# Mutating a nanobody against a Chloroflexota DUF3224 protein

The target, a DUF3224 domain-containing protein from Chloroflexota (possibly just one domain of it): MTQVFYSMLFTGKLASVEGVDNQRNGKLAAQSSRITSVAGPGGIRGSIEPIEGEETVFESLITMTERGIFQEHGSIAFGSNGNTLTFTTLGAGHIGPSAESGVNQGAVIFRVEGGEGQFEGATGLITSNFTTTRAGDVVDHQFGVIYTG

The starting nanobody (VHH): QVQLQESGGGTVQPGGSLKLSCSAAPEFTKPGRIIGWFRQAPGQEREFVAGIVWSSGKTYYADSVKGRFTISRDNAMNAVYLQMNSVKAEDTAVYYCAAGFGSRRPDLPSRYQYWGQGTQVTVSS

Here is the predicted structure of the unmutated complex.
Amino acid sequence: MTQVFYSMLFTGKLASVEGVDNQRNGKLAAQSSRITSVAGPGGIRGSIEPIEGEETVFESLITMTERGIFQEHGSIAFGSNGNTLTFTTLGAGHIGPSAESGVNQGAVIFRVEGGEGQFEGATGLITSNFTTTRAGDVVDHQFGVIYTG
Amino acid sequence: QVQLQESGGGTVQPGGSLKLSCSAAPEFTKPGRIIGWFRQAPGQEREFVAGIVWSSGKTYYADSVKGRFTISRDNAMNAVYLQMNSVKAEDTAVYYCAAGFGSRRPDLPSRYQYWGQGTQVTVSS
């Protein structure tokens, strides 16, 4: 049993599903990056800096089950070599207004249901803390703790 | 831009055979993806028939077709096939190809992101 973890910033789009009001398709990407948090005399300072590595692609189908409550199912491909996990929602996802006009914020826990390559037989949890706009722009901060083989 | 395209539908006699094809765009023929066949008869809910996990080739079948239908894939052609043998009148339906994400519930339509237009299969003497 090997523990694998990641912290990544995904960006991309939600698109409507024609004829299905309560569904959206998500497609997001993340560059390999160095993410740091530094506490100092002035408080906390965070940074995200791209580094050499492969792109990570997130794809999902999102279903709104009640106002501000959703289920999400999808996959995450880490690089181009078939290292892919699949996931569903643990419990429910939540989305609602943020302090910024025109921007919603939310969070969801994904349960890893397995995968391929590195993630064959994988289990674990991923936390997503995200914002969306009316135009469908998504910024999604994810942290995953995944157990493999 | 066509994402999924079914073909091969038609009329077949009970006990006969028919092969359906689904041509899929490359973005659906990759790790993490499942391609499924669903069917819908008039006045009925869309029901799962068979599915194949693209990379591994693992297959799933509804109980009503197990032993009679076979799903397969061709990596070079980005295609998925449904071989229908020993067909029955109850197999009459519009058959849909769908692309989704691998899961423990390949039978749920909610797990499929994209759907084809459908191809009619009619079983009659």

The site lies mostly on the target's β-strands. From the binder's CDR1, Lys30 and Arg33 form salt bridges with target Glu59, and Pro31 rests on target Gly82, in a loop. The binder's Gly32 backbone and its CDR2 residue Ser55 hydrogen-bond to target Glu116. In CDR3, Phe101 lies across target Glu59, Ser60, His73, Gly74 and Ser75, while the Gly102 backbone hydrogen-bonds to target Thr86. Further along that loop, Arg111 leans on target His73 and Gln113 on target Asn25.

Numbering is sequential along each chain, with no antibody scheme applied. All structures and binding changes here are computational predictions, not observations. Each variant is built on, and compared with, the running best, which is initially the starting nanobody.

## CDR2 and CDR3 against the strands

The S55Y form of the binder is predicted to grip the target far less tightly. Ser55 offers a compact hydrogen bond to target Glu116. Tyrosine instead packs against Glu116 and Gly82 and bonds to the target's Asn81 backbone. The binder's Ser56 picks up contacts with Glu116, but its Gly32 and Gln113 lose their partners, and its Lys30 ends up near the like-charged target Lys27. The ring may be too bulky to let the neighboring loops settle.

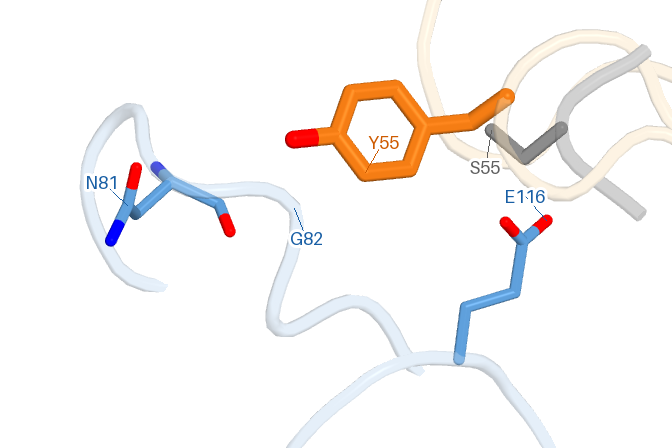
S55Y beside target Asn81, Gly82 and Glu116, with the old side chain in gray, the new one in orange and target residues in blue. In every panel, a dashed line is a polar contact in that particular model; some don't hold up in repeat predictions, and the text doesn't count them.

The S110A variant is modelled to bind about equally well. This CDR3 serine only grazes target Leu61, and alanine grazes Leu61 and His73. The hydroxyl seems to contribute little, and Ser110 stays.

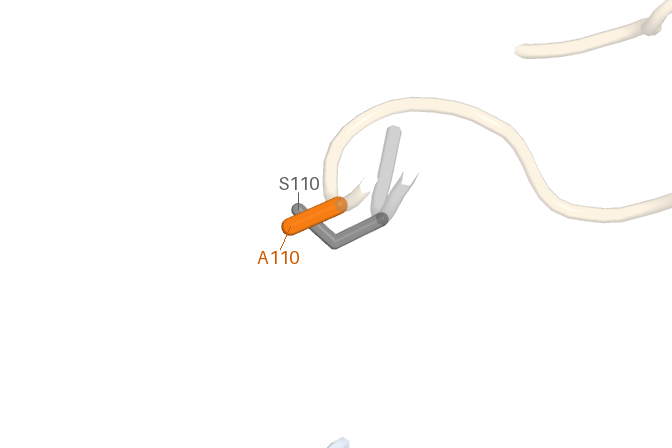
S110A, with no target residue close enough to be drawn.

The F101K variant is expected to bind far less avidly than the running best. Phenylalanine covers the target patch around His73 and Gly74, whereas lysine yields no reliable bound structure. A glycine in a strand leaves a shallow spot that suits a flat ring, and a flexible, charged chain is presumably a poor substitute, even with target Glu59 nearby.

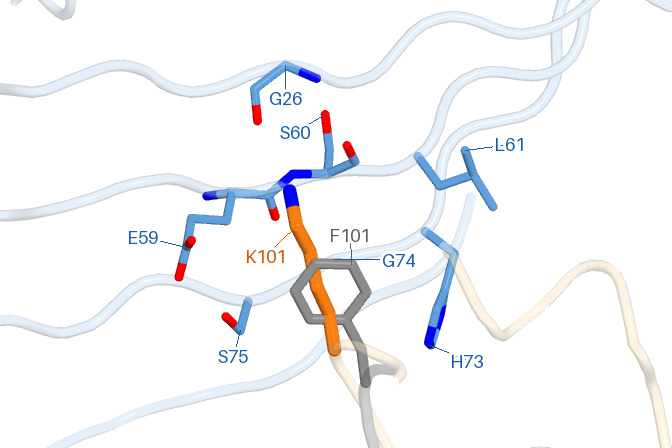
F101K laid onto the earlier design's pose, with target Gly26, Glu59, Ser60, Leu61 and His73 to Ser75.

R111N is predicted to render the binder less potent at binding. Arginine reaches target His73, but the shorter asparagine makes no lasting contact. The binder's Gln113 takes up packing on His73, its Phe101 trades target Glu59 and Ser60 for Thr86, and its Pro31 leaves target Gly82. That wider rearrangement may matter more than the single lost contact.

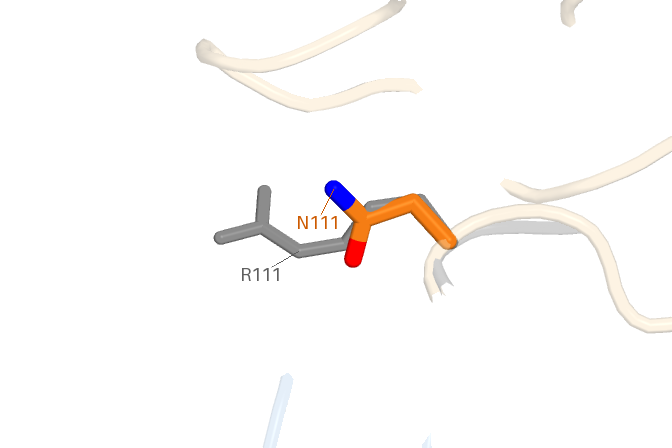
R111N with the old binder laid onto the new pose and no target residue near enough to draw.

F101W classifies as strongly affinity-reducing in the prediction. Tryptophan keeps the aromatic character that phenylalanine brings to the target's His73 patch, yet the complex can no longer be modelled with confidence. I read this as a sign that size and shape matter here too.

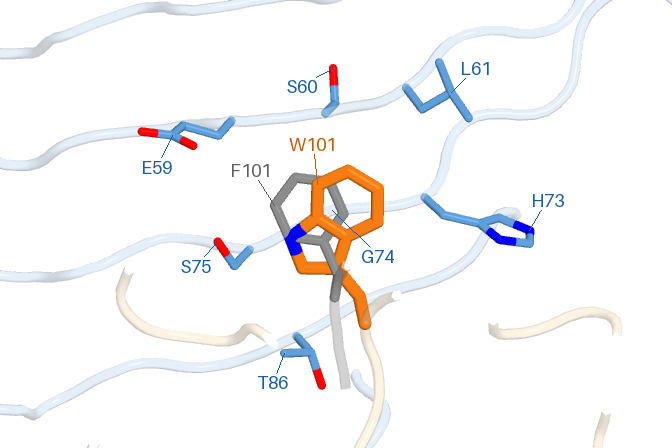
F101W with target Glu59, Ser60, Leu61, His73, Gly74, Ser75 and Thr86.

## CDR2 beside Glu116

The V53S form is expected to grip the target much less tightly. Valine and serine both only brush target Glu116, so direct contact explains little. Elsewhere, the binder's Gly32 loses its bond to Glu116, its Gln113 leaves target Asn25, and its Lys30 approaches target Lys27. Valine's branched side chain may help support the binding loops.

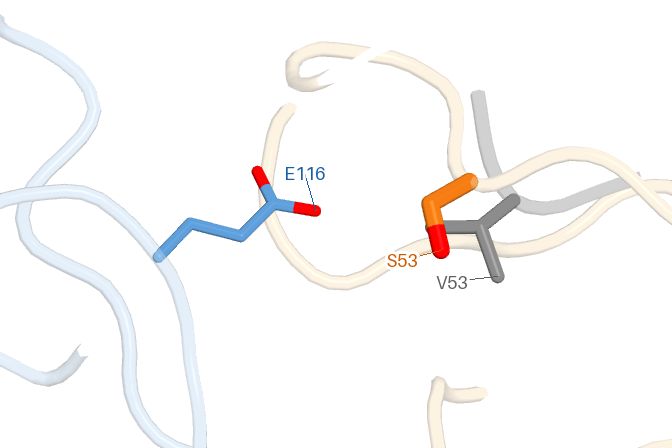
V53S next to target Glu116.

The V53R+S55N variant is predicted to bind worse. Arg53 packs on target Glu116, and Asn55 keeps the hydrogen bond that serine makes there. The binder's Ser56 also bonds to Glu116, and its Lys58 forms a salt bridge with target Glu120. However, binder Pro31, Gly32 and Gln113 lose their contacts with target Gly82, Glu116 and Asn25, respectively. The gains around CDR2 apparently fail to cover those losses, though the two mutations cannot be separated here.

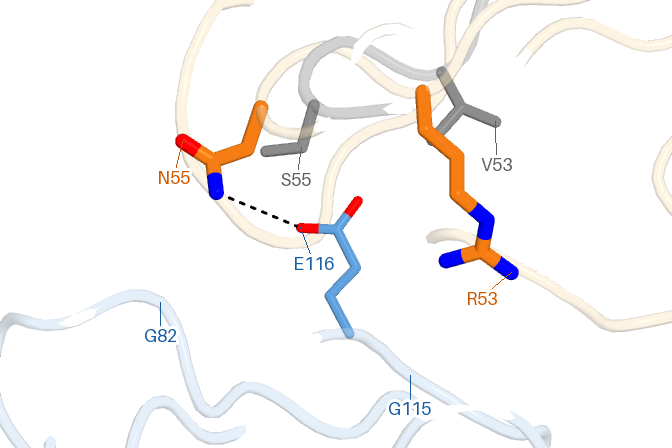
V53R+S55N with target Gly82, Gly115 and Glu116.

## Arginines in CDR3 and CDR1

The R104K+R111Q variant is expected to bind far less avidly than the running best. Lys104 packs on target Glu113, which arginine only skims. Gln111 gives up arginine's packing on target His73 for glancing contact with His73 and Thr88, and the binder's Gln113 leaves target Asn25. The end of CDR3 seems to loosen, but either mutation could be responsible.

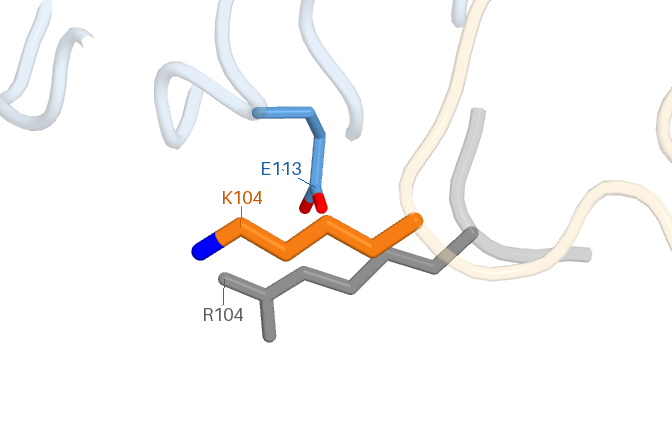
The R104K mutation beside target Glu113.

R111P+Q113S renders the binder neither more nor less potent, by prediction. Pro111 only brushes target His73, and Ser113 exchanges glutamine's packing on target Asn25 for a faint touch on Leu61. Binder Pro31 and Phe101 also lose contact with target Gly82 and Glu59, respectively. The contacts don't explain the tie, but it suggests that an arginine at 111 is not indispensable. Neither mutation is kept.

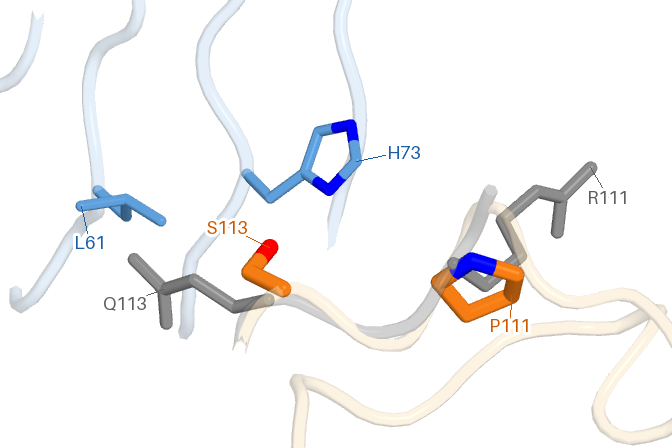
R111P+Q113S with the old binder laid onto the new pose, showing target Leu61 and His73.

R33L+R104K falls in the strongly affinity-reducing class, as computed. Leucine cannot make Arg33's salt bridge with target Glu59, while lysine preserves the charge beside target Glu113. No trustworthy pose emerges. The lost salt bridge is the natural suspect, but R104K appears in both this and the R111Q pairing and is never tested alone.

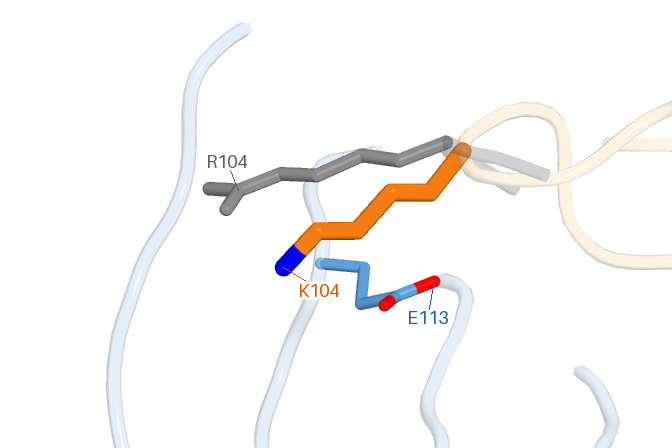
The R104K mutation laid onto the earlier design's pose, beside target Glu113.

## The strands carrying Thr84, Thr86 and Glu113

The P31S form is predicted to grip the target more tightly. Proline simply packs on target Gly82, whereas serine hydrogen-bonds to target Thr84 and Glu116. A small hydrogen-bond donor looks well suited to this polar corner, where proline has none to offer. P31S becomes the running best.

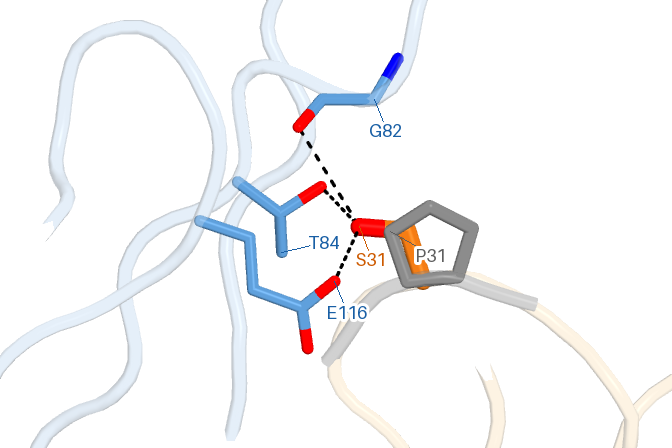
P31S with target Gly82, Thr84 and Glu116.

The S31N+S55T variant is computed to bind far worse. Both serines hydrogen-bond to target Glu116, and Ser31 also to Thr84, but with the replacements there is no dependable model of the complex. Asparagine and threonine are still polar, so their extra bulk or different geometry may be the trouble. I can't tell which mutation matters more.

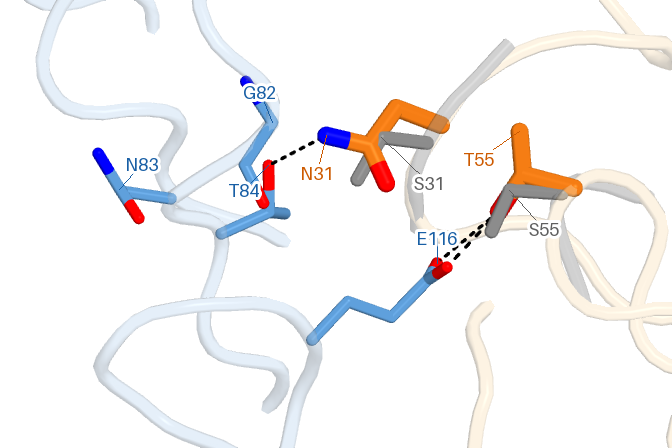
S31N+S55T with target Gly82, Asn83, Thr84 and Glu116.

The F28L+G102R variant is expected to bind more avidly than the running best. Position 28 in CDR1 makes no stable target contact with either side chain. Arg102 retains glycine's backbone hydrogen bond to target Thr86, packs along Thr86, Gly115 and Glu116, and bonds to the target's Glu113 backbone. A long, positive side chain plausibly suits this acidic, glycine-containing stretch with its accessible backbone. The contacts point to G102R, although no variant isolates it, and both mutations are carried forward.

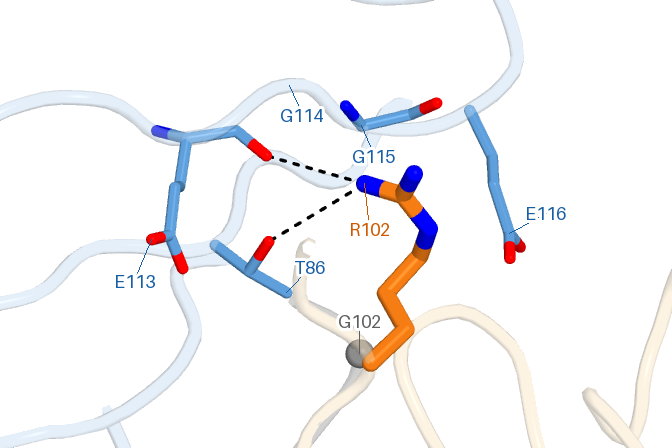
The G102R mutation with target Thr86, Glu113, Gly114, Gly115 and Glu116.

R104D is predicted to render the binder more potent at binding. In the running best, Arg104 packs on target Glu113. Aspartate keeps that packing and adds a backbone hydrogen bond to Glu113, while the binder's Arg102 gains packing on target Gly114. This happens despite two negative charges coming close together, so the benefit may lie in how the loop sits. R104D joins the running best.

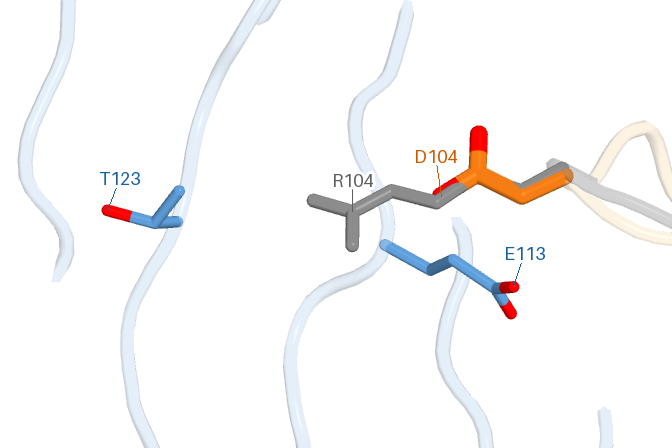
R104D with target Glu113 and Thr123.

S103T classifies as affinity-reducing in the prediction. Serine and threonine both make only marginal contact with target Glu113. The losses are elsewhere: binder Ser31 stops packing on target Gly82, Arg111 loses a hydrogen bond it has by now formed with target His73, and binder Gln113 leaves target Asn25. The added branch may shift CDR3 enough to disturb distant contacts.

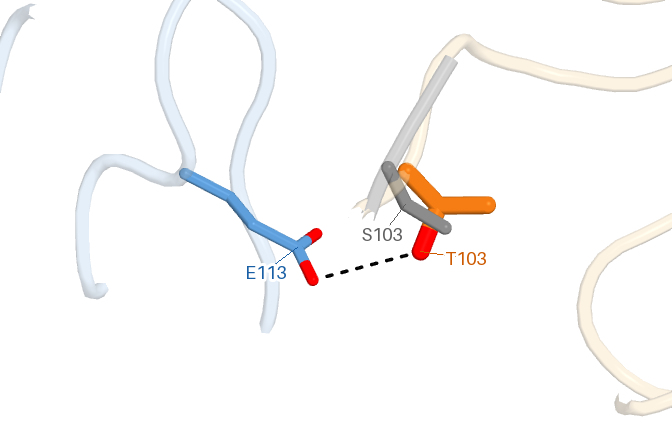
S103T beside target Glu113.

## The rim and center of the site

The V53T+R105E form is expected to grip the target just as tightly. Thr53 brushes target Glu116 as valine does, although the binder's Ser55 loses its hydrogen bond there. Glu105 replaces an arginine that hardly reaches target Glu113, placing like charges near each other. Threonine's valine-like shape may explain the tolerance, though opposing effects could also cancel. The running best is unchanged.

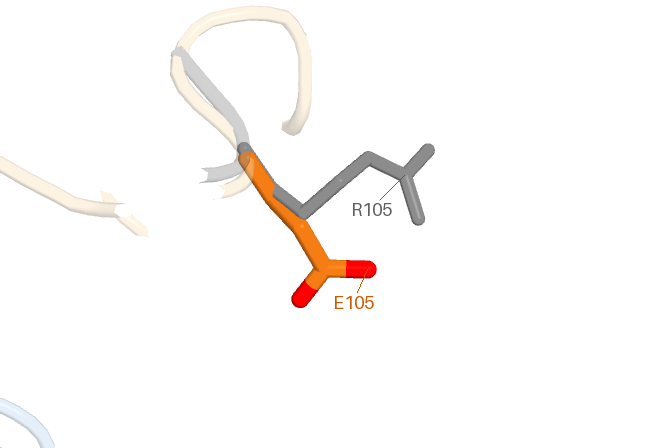
The R105E mutation, with no target residue within drawing range.

The V53R variant is modelled to bind worse. Valine's light touch on target Glu116 gives way to no persistent contact, and the binder's Arg111 loses its hydrogen bond to target His73. A nearby glutamate does not guarantee a salt bridge. Taken with the serine, threonine and earlier arginine variants, this suggests that position 53 prefers a compact, β-branched residue.

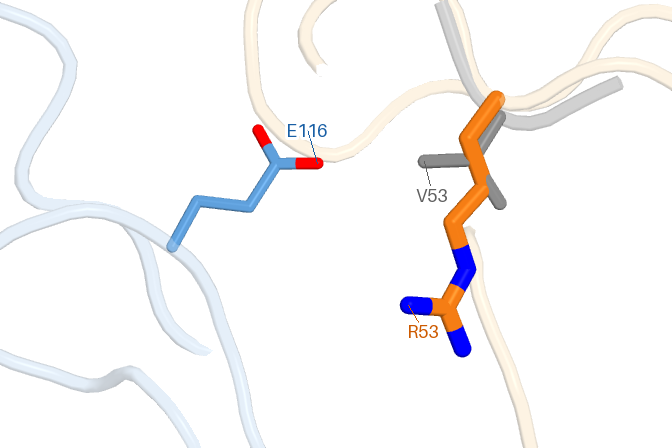
V53R near target Glu116.

The F101Y variant is predicted to bind far less avidly than the running best. Tyrosine adds only a hydroxyl to the ring covering the target's His73 patch, yet no convincing bound pose is found. The hydroxyl may lack room or a partner. As with lysine and tryptophan, the result points to a close fit for phenylalanine.

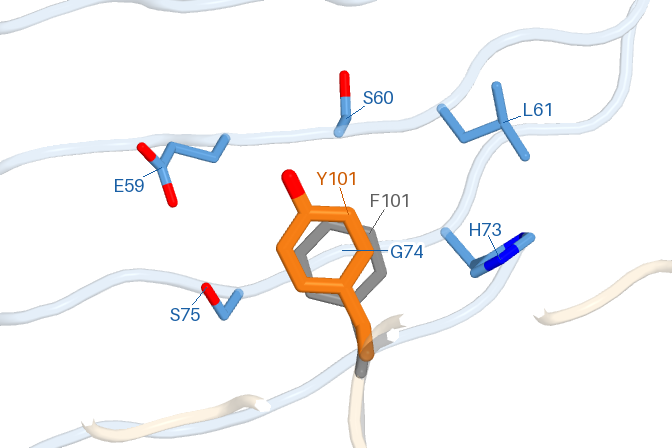
F101Y with target Glu59, Ser60, Leu61, His73, Gly74 and Ser75.

## What this target wants

The best design overall is F28L+P31S+G102R+R104D, predicted to bind far better than the start and with a confidently modelled interface.

Its sequence: QVQLQESGGGTVQPGGSLKLSCSAAPELTKSGRIIGWFRQAPGQEREFVAGIVWSSGKTYYADSVKGRFTISRDNAMNAVYLQMNSVKAEDTAVYYCAAGFRSDRPDLPSRYQYWGQGTQVTVSS

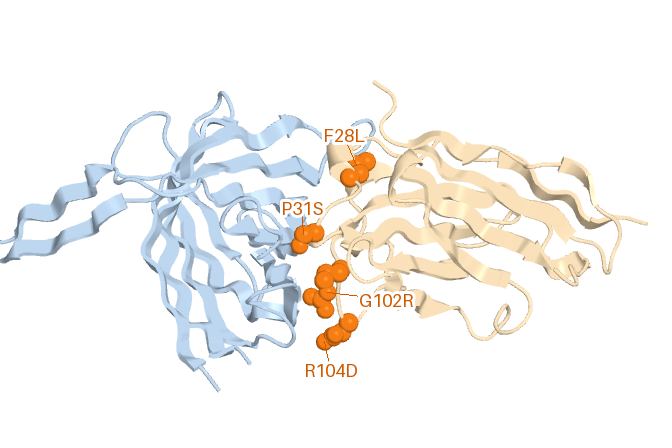
The whole final complex, with the target in pale blue, the binder in pale orange and the side chains that differ from the start as orange spheres.

The predictions favor phenylalanine at binder position 101, lying over target His73 and Gly74. Beside it, they favor Arg102 running along target Thr86 and Glu113 to Glu116, with the caveat that it arrives together with Leu28. Ser103 and Asp104 complete that stretch, where backbone hydrogen bonding seems to count for more than simple charge matching.

Around target Glu116, the models prefer small polar residues, namely the binder's Ser31 and Ser55, with its Gly32 backbone also bonding and a β-branched residue at 53. The final design keeps Lys30 and Arg33 paired with target Glu59, though neither is tested alone. Its Arg111 contacts target His73 and forms a salt bridge with target Glu113, while the binder's Gln113 bonds to target Asn25 and the Ser60 backbone. That end of CDR3 tolerates some changes, including S110A and R111P+Q113S, but loses predicted affinity with R111N.

On these predictions, avoid lysine, tryptophan or tyrosine at binder position 101, extra bulk at 55, serine or arginine at 53, and threonine at 103. Be wary, too, of a new local contact that comes at the expense of those already holding CDR1 and CDR3 in place.